Minibinder design against a bacterial PIN domain protein

The starting design is a helical minibinder of 90 residues that lies against its target, a bacterial PIN domain protein, mainly along its third helix. All structures and binding effects described here are computed predictions, with no experimental measurement behind them.

Target: MNKNKIEYLVETDILLDHLKNHSNSLSVLEKAMSSGICFTTVINSSELIYSVNSKNEKDILLSLLNALKVLGLHSRYSLYVDEYIGKVLSVRDAIICTVAKLNKLLILTDDTKKFENSGIKVLTSKDL

Starting design: DDLFEVYDRIFELLLFLIERAEKKDLKALYEMLEELEKKMLSELEKKRKRIERSSNFKDDDESDYEYLYAYVSQRFVVLDRILENKMRKN

Modelled complex:
Amino acid sequence: MNKNKIEYLVETDILLDHLKNHSNSLSVLEKAMSSGICFTTVINSSELIYSVNSKNEKDILLSLLNALKVLGLHSRYSLYVDEYIGKVLSVRDAIICTVAKLNKLLILTDDTKKFENSGIKVLTSKDL
Amino acid sequence: DDLFEVYDRIFELLLFLIERAEKKDLKALYEMLEELEKKMLSELEKKRKRIERSSNFKDDDESDYEYLYAYVSQRFVVLDRILENKMRKN
């Protein structure tokens, strides 16, 4: 399969921004979907599911997650997180970097400081 | 590769039609896109379920249909949003 499209690992902030978008313009997530393909992880989907407060919000979220490729966490990922010691502030962020690295994904987020020392390429809303 | 390229071309044509559609045709176009999306995703879902494996990596054998499902689904998210915006402006 020829995959010449940009492949994004979409952080929770971008997913949340999409769910809150009531404007007539495309969200950052939708812009990324139009130019490439978007992934997220079980960490990101869990953070969103944990935060929803109503059945309607949950139904909308589950529909969004069904459109995304939500990547699981392989048991071996813990063997790679030590590469990020001193480069990111949390185990959560180190696991996100591990997923991005092993799947050759770019991280899409507006919180660029979290990953600026990770060695993973980061794109923001301004890059879309 | 050939199947991904066919989908990519289909979505380019669908966008072309949406951008040039007149107000009178928007409802019919919306209904056609909804039917097409249901058919395309249903066929990909059948192939995805036959593998019956969870995926932790984007590139394993089962991920080809999961990749295509995500790609098709995301393109329809964008097309639907564009069409809805056009219908709302009119």

At one end of helix 3, binder E66 forms a salt bridge with target K69, and binder Y67 covers target I37 and F39. In the middle, binder Q74 and R75 hydrogen bond to the target backbone, while binder V77 and V78 rest on target M33. At the other end, binder R81, N85 and R88 reach the target loop from S23 to L26. Helix 1 adds contacts near the target's N-terminus, including a salt bridge from binder D8 to target K5.

Mutations are always in the binder. Each trial is made on, and compared with, the best design so far, called the template.

Trial 1. D1H/N56E/S63D leaves predicted affinity about the same. Binder D1 hydrogen bonds to the backbone of target M1 and N2, whereas histidine only grazes M1, which suggests that these terminal contacts are worth little. Loop positions 56 and 63 have no lasting contact with the target before or after. The starting design remains the template.

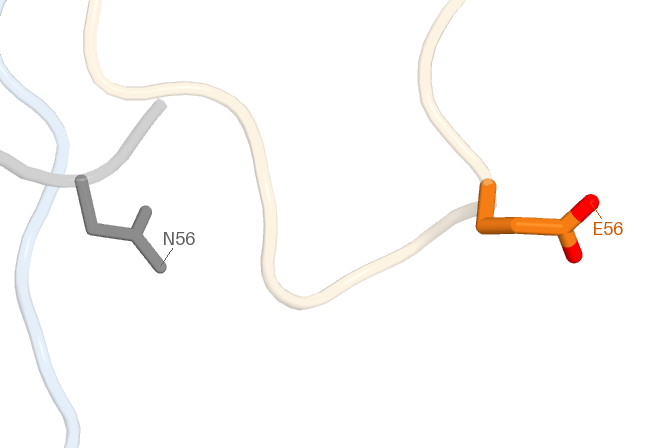
N56E, with the old binder laid onto the new pose, the old side chain gray and the new one orange; target residues, blue in close-ups, are too distant to be drawn here. The close-ups each come from a single predicted structure, whose polar contacts are dashed; the description keeps to bonds found in a majority of the models.

Trial 2. With Y67L, predicted affinity is essentially unchanged. Leucine gives up the tyrosine's hydrogen bond to target E7 but still covers target I37 and F39, and binder Y71 gains contact with I37. Nonpolar packing appears sufficient here without the hydroxyl. The mutation is not kept.

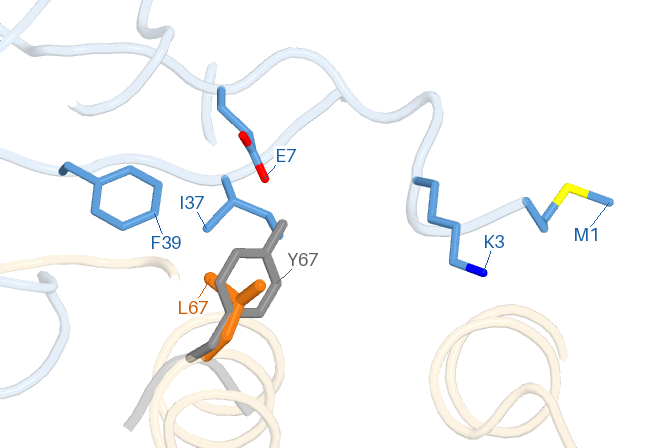
Y67L beside target E7, I37 and F39.

Trial 3. N85I raises predicted affinity. Asparagine hydrogen bonds to the backbone of target N24, while isoleucine lies against both N24 and S25. A hydrogen bond at an exposed edge competes with water, so covering more of the loop with a nonpolar side chain may be the better trade. Binder D1 also loses its contact with target M1. This design becomes the template.

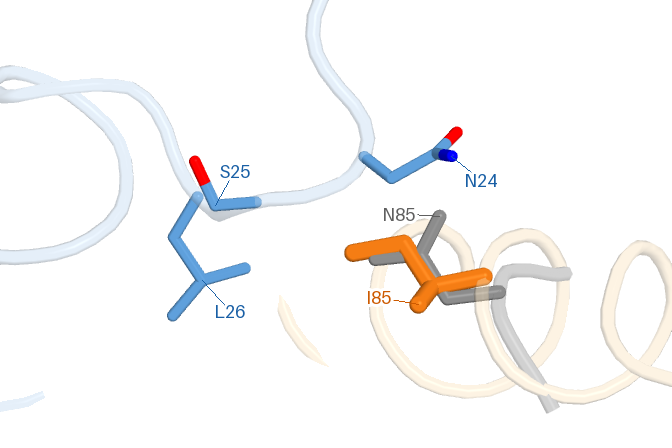
N85I with target N24, S25 and L26.

Trial 4. For D64E/L68K/R75M, predicted affinity falls sharply, and the binder can no longer be placed reliably on the target. In the template, binder D64 touches target M1, binder L68 only brushes it, and binder R75 rests on target S34. Removing the arginine or putting a charge in place of the leucine could each be costly, but their effects cannot be separated. The template stays.

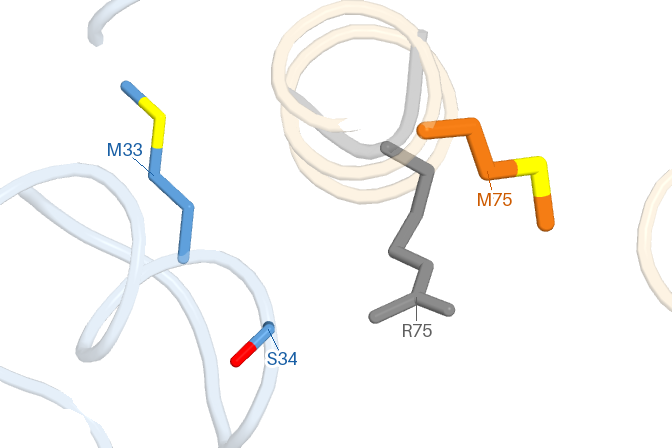
R75M near target M33 and S34, with the variant laid onto the earlier design's pose.

Trial 5. D1H/F4A/A70L is expected to reduce affinity greatly, and its bound position is uncertain. Binder D1 has no steady contact to lose, and D1H was tolerated in trial 1. Suspicion therefore falls on removing the F4 ring from target K5, or on enlarging binder A70, which sits just off target I37, A67 and K69. None of the mutations is kept.

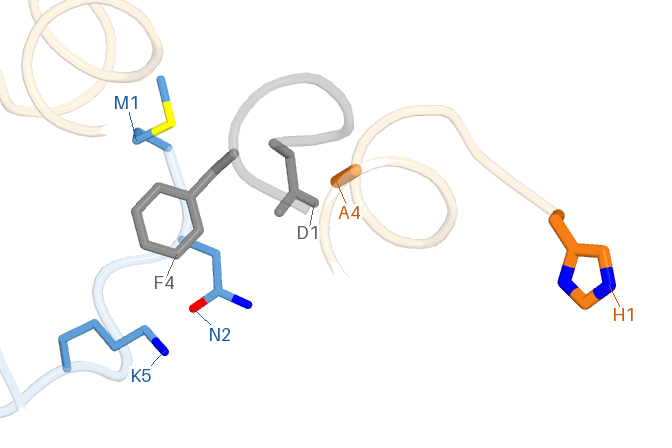
F4A and D1H near target M1, N2 and K5, with the variant laid onto the earlier design's pose.

Trial 6. Y67W/Y69L/R81H makes no clear difference to predicted affinity. Tryptophan retains contact with target I37 and a hydrogen bond to target E7, but trades target K3 and F39 for M1. Position 69 loses only a faint contact with target N66. Histidine at 81 drops the arginine's hydrogen bonds to the backbone of target S23 and S25, yet still lies on target L26 and E30, with a hydrogen bond to E30 replacing the salt bridge. These exchanges seem to balance, and the template is unchanged.

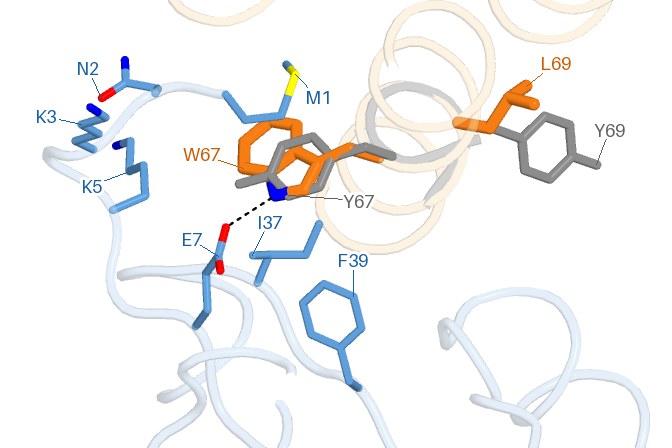
Y67W and Y69L, with target residues including M1, E7, I37 and F39.

Trial 7. With A70L alone, predicted affinity is lower. Leucine makes more contact than alanine, reaching target I37, F39, L68 and K69. However, binder F4 leaves target K5, binder S73 leaves target A67, and binder R81 loses its hydrogen bond to the target S25 backbone. The larger side chain probably props the helix away from its best fit. Alanine is retained.

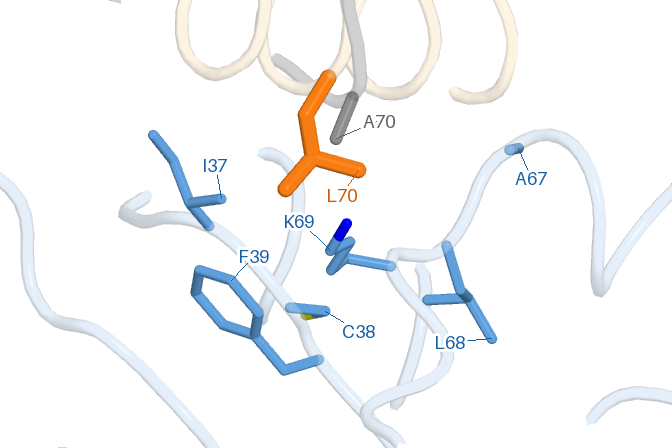
A70L among target I37, F39, A67, L68 and K69.

Trial 8. Predicted affinity is much lower for F4Y/L68H/A70G. Tyrosine at 4 does not keep the contact with target K5, and histidine at 68 loses the faint one with target M1. Glycine at 70 skims the same residues as alanine, but binder S73 and R81 lose the same contacts as in trial 7. Glycine may weaken the helix, although this combination cannot establish that. The template stays.

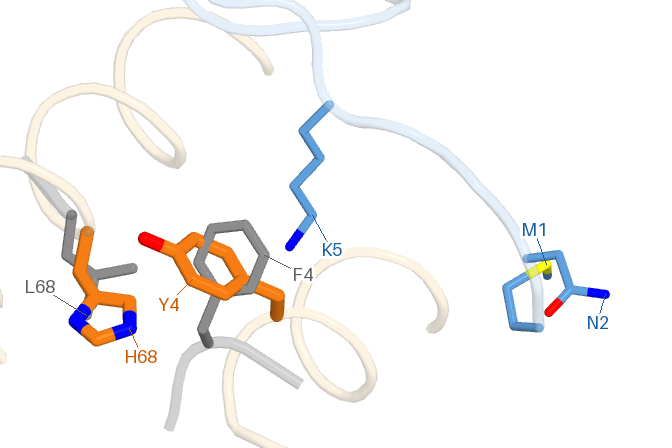
F4Y and L68H with target M1, N2 and K5.

Trial 9. Y67F/R81I makes predicted affinity fall steeply and leaves no dependable model of the complex. Phenylalanine cannot hydrogen bond to target E7, but neither could the leucine tolerated in trial 2. R81I is thus the likelier cause, since isoleucine, unlike arginine or histidine, offers no polar partner to target E30. The pair is discarded.

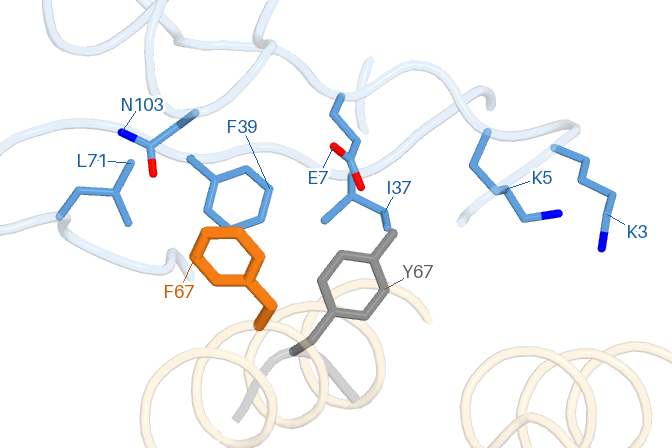
Y67F with target residues including E7, I37 and F39.

Trial 10. F4E/V77I is expected to enhance affinity. Glutamate turns simple packing against target K5 into a salt bridge, and binder Y71 also settles against that lysine. Isoleucine at 77 rests on target M33 as valine did, with slightly more nonpolar surface to offer. Binder Y67 loses its contacts with target K3 and E7. Either mutation could account for the gain, and both enter the template.

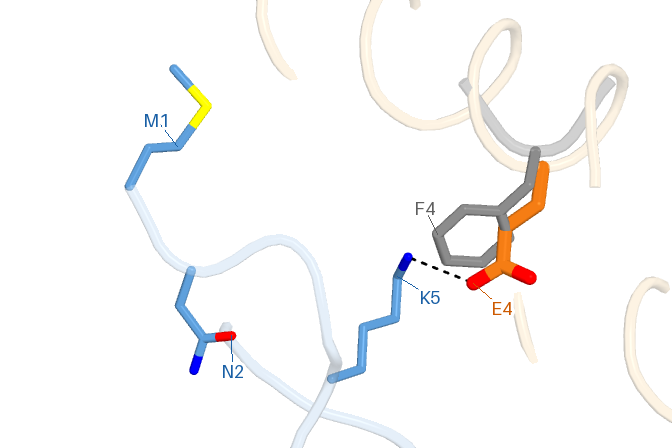
F4E with target M1, N2 and K5.

Trial 11. Predicted affinity falls with E4M/E66D/I82A. Methionine touches target M1 and K5 but cannot form the salt bridge, and the shorter aspartate at 66 hardly reaches target K69. Alanine at 82 gives up a light touch on target L26. The lost charge pairs plausibly outweigh a new one between binder D64 and target K3. The template is unchanged.

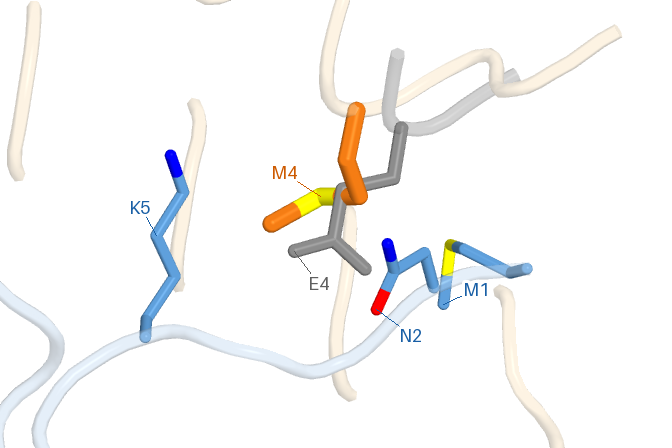
E4M with target M1, N2 and K5.

Trial 12. Y67M/Y69Q/R75E gives a far lower predicted affinity, with no trustworthy placement of the binder. In the template, binder R75 hydrogen bonds to the backbone of target M33 and G36. Glutamate might ease repulsion from nearby target K5, but cannot donate hydrogen bonds to backbone carbonyls. Positions 67 and 69 have tolerated other changes, so R75E is the main suspect. Nothing is carried forward.

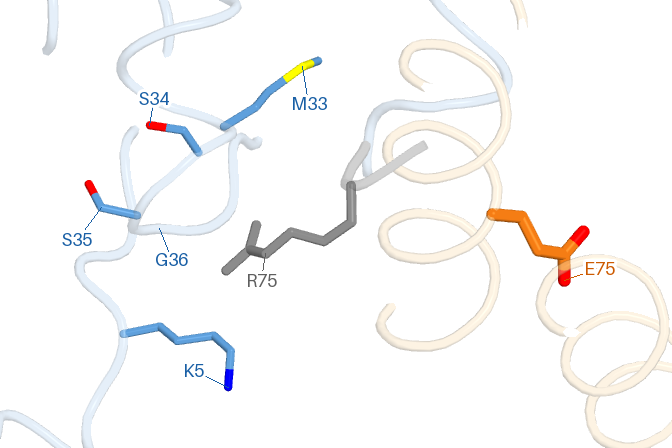
R75E near target K5, M33 and G36, with the variant laid onto the earlier design's pose.

Trial 13. E4K/Y71L/R75M is expected to reduce affinity. Lysine at 4 loses the salt bridge with target K5, whose charge it now shares. Leucine at 71 still touches K5, but methionine at 75 makes no steady contact in place of the arginine's backbone hydrogen bonds. A new contact between binder F11 and target S34 apparently does not compensate. The template stays.

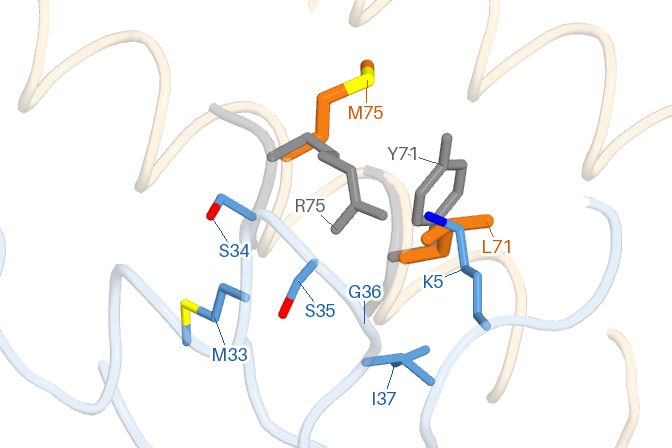
R75M and Y71L with target K5 and M33 through I37.

Trial 14. With A70W/I82F, predicted affinity falls a long way. Both larger residues add contact, tryptophan with target L68 and K69 and phenylalanine with target L26, but binder Y67 comes off target F39. Crowding at position 70 would agree with trial 7, though I82F may contribute. Neither is kept.

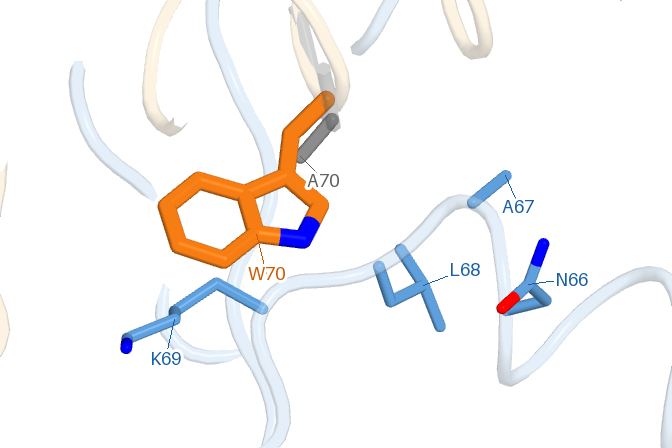
A70W against target N66, A67, L68 and K69.

Trial 15. Predicted affinity rises with E62Y/Y67R/R81H. Binder E62 has no steady contact, whereas tyrosine reaches from the loop onto target F39, K69 and L71 and hydrogen bonds to target E7. Arginine at 67 gives up F39, stays on target I37 and forms a salt bridge with E7. Histidine at 81 keeps target L26 and E30, as in trial 6. Binder D61 also gains a salt bridge with target R76 and a hydrogen bond to target Y77. The newly engaged loop is a plausible source of the gain, though no mutation is isolated. All three join the template.

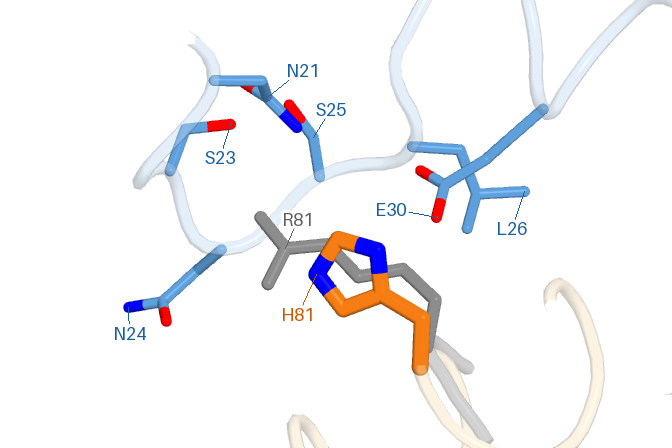
R81H with target S23, S25, L26 and E30.

Trial 16. A70L, now on the updated template, lowers predicted affinity. Leucine presses on target F39, L68 and K69, while binder Y62 loses target K69 and L71, and binder D61 loses its salt bridge with target R76. Bulk here again seems to displace more useful contacts, so alanine stays.

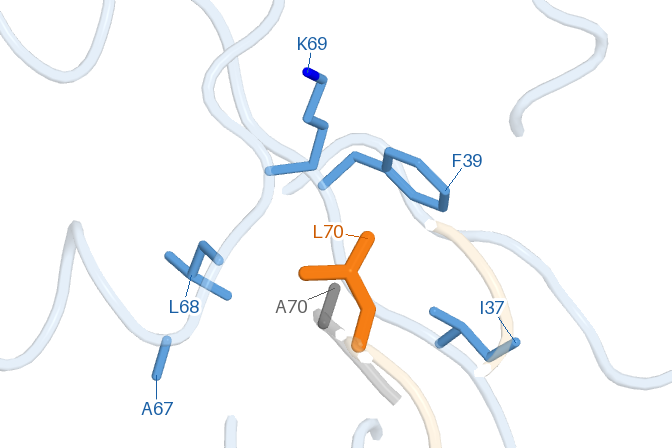
A70L among target I37, F39, A67, L68 and K69.

Trial 17. For E4A/E5D/D8E, predicted affinity is lower. Position 8 keeps its salt bridge with target K5, and position 5 has no steady contact either way. Alanine at 4 touches target M1 but forfeits its own bridge to K5, the likeliest cost. Binder R67 also leaves target I37, and binder V78 leaves target S34. The template is retained.

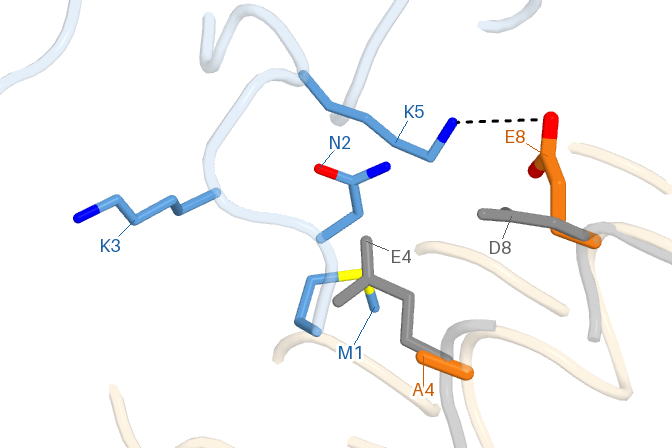
D8E and E4A with target M1, N2, K3 and K5.

The best design overall comes from trial 15 and carries F4E/E62Y/Y67R/V77I/R81H/N85I. Its predicted affinity is much higher than that of the starting design, and its interface is modelled with confidence.

Final design: DDLEEVYDRIFELLLFLIERAEKKDLKALYEMLEELEKKMLSELEKKRKRIERSSNFKDDDYSDYERLYAYVSQRFIVLDHILEIKMRKN

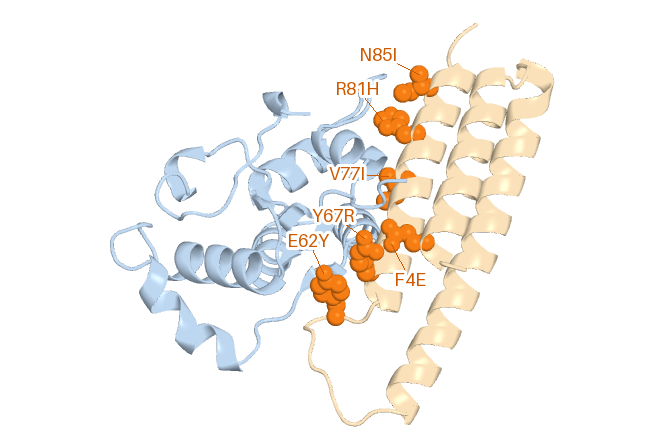
The whole final complex, with the target pale blue, the binder pale orange and the side chains that differ from the start as orange spheres.

The predictions favor a helix with nonpolar contacts in the middle and matched polar groups around them. Binder I77 and V78 cover target M33, and binder Q74 and R75 hydrogen bond to the neighboring target backbone; Q74 and V78 were never varied. Further along, position 81 appears to need a hydrogen bond donor for target E30, such as arginine or histidine, and position 85 does better with isoleucine against target N24 and S25.

At the other end, the favored arrangement puts acidic residues at binder 4 and 8 for target K5, and glutamate at binder 66 for target K69. Binder Y62 and R67 together cover target I37 and F39 and engage target E7, with binder D61 reaching target R76, although position 67 also accepts leucine or tryptophan in an earlier template. Most of these preferences are inferred from combined mutations.

The clearest thing to avoid is bulk at binder 70, where alanine fares best and leucine alone lowers predicted affinity in both templates tested. The predictions also argue against replacing binder R75, removing the acid at position 4, or placing a purely nonpolar residue at 81.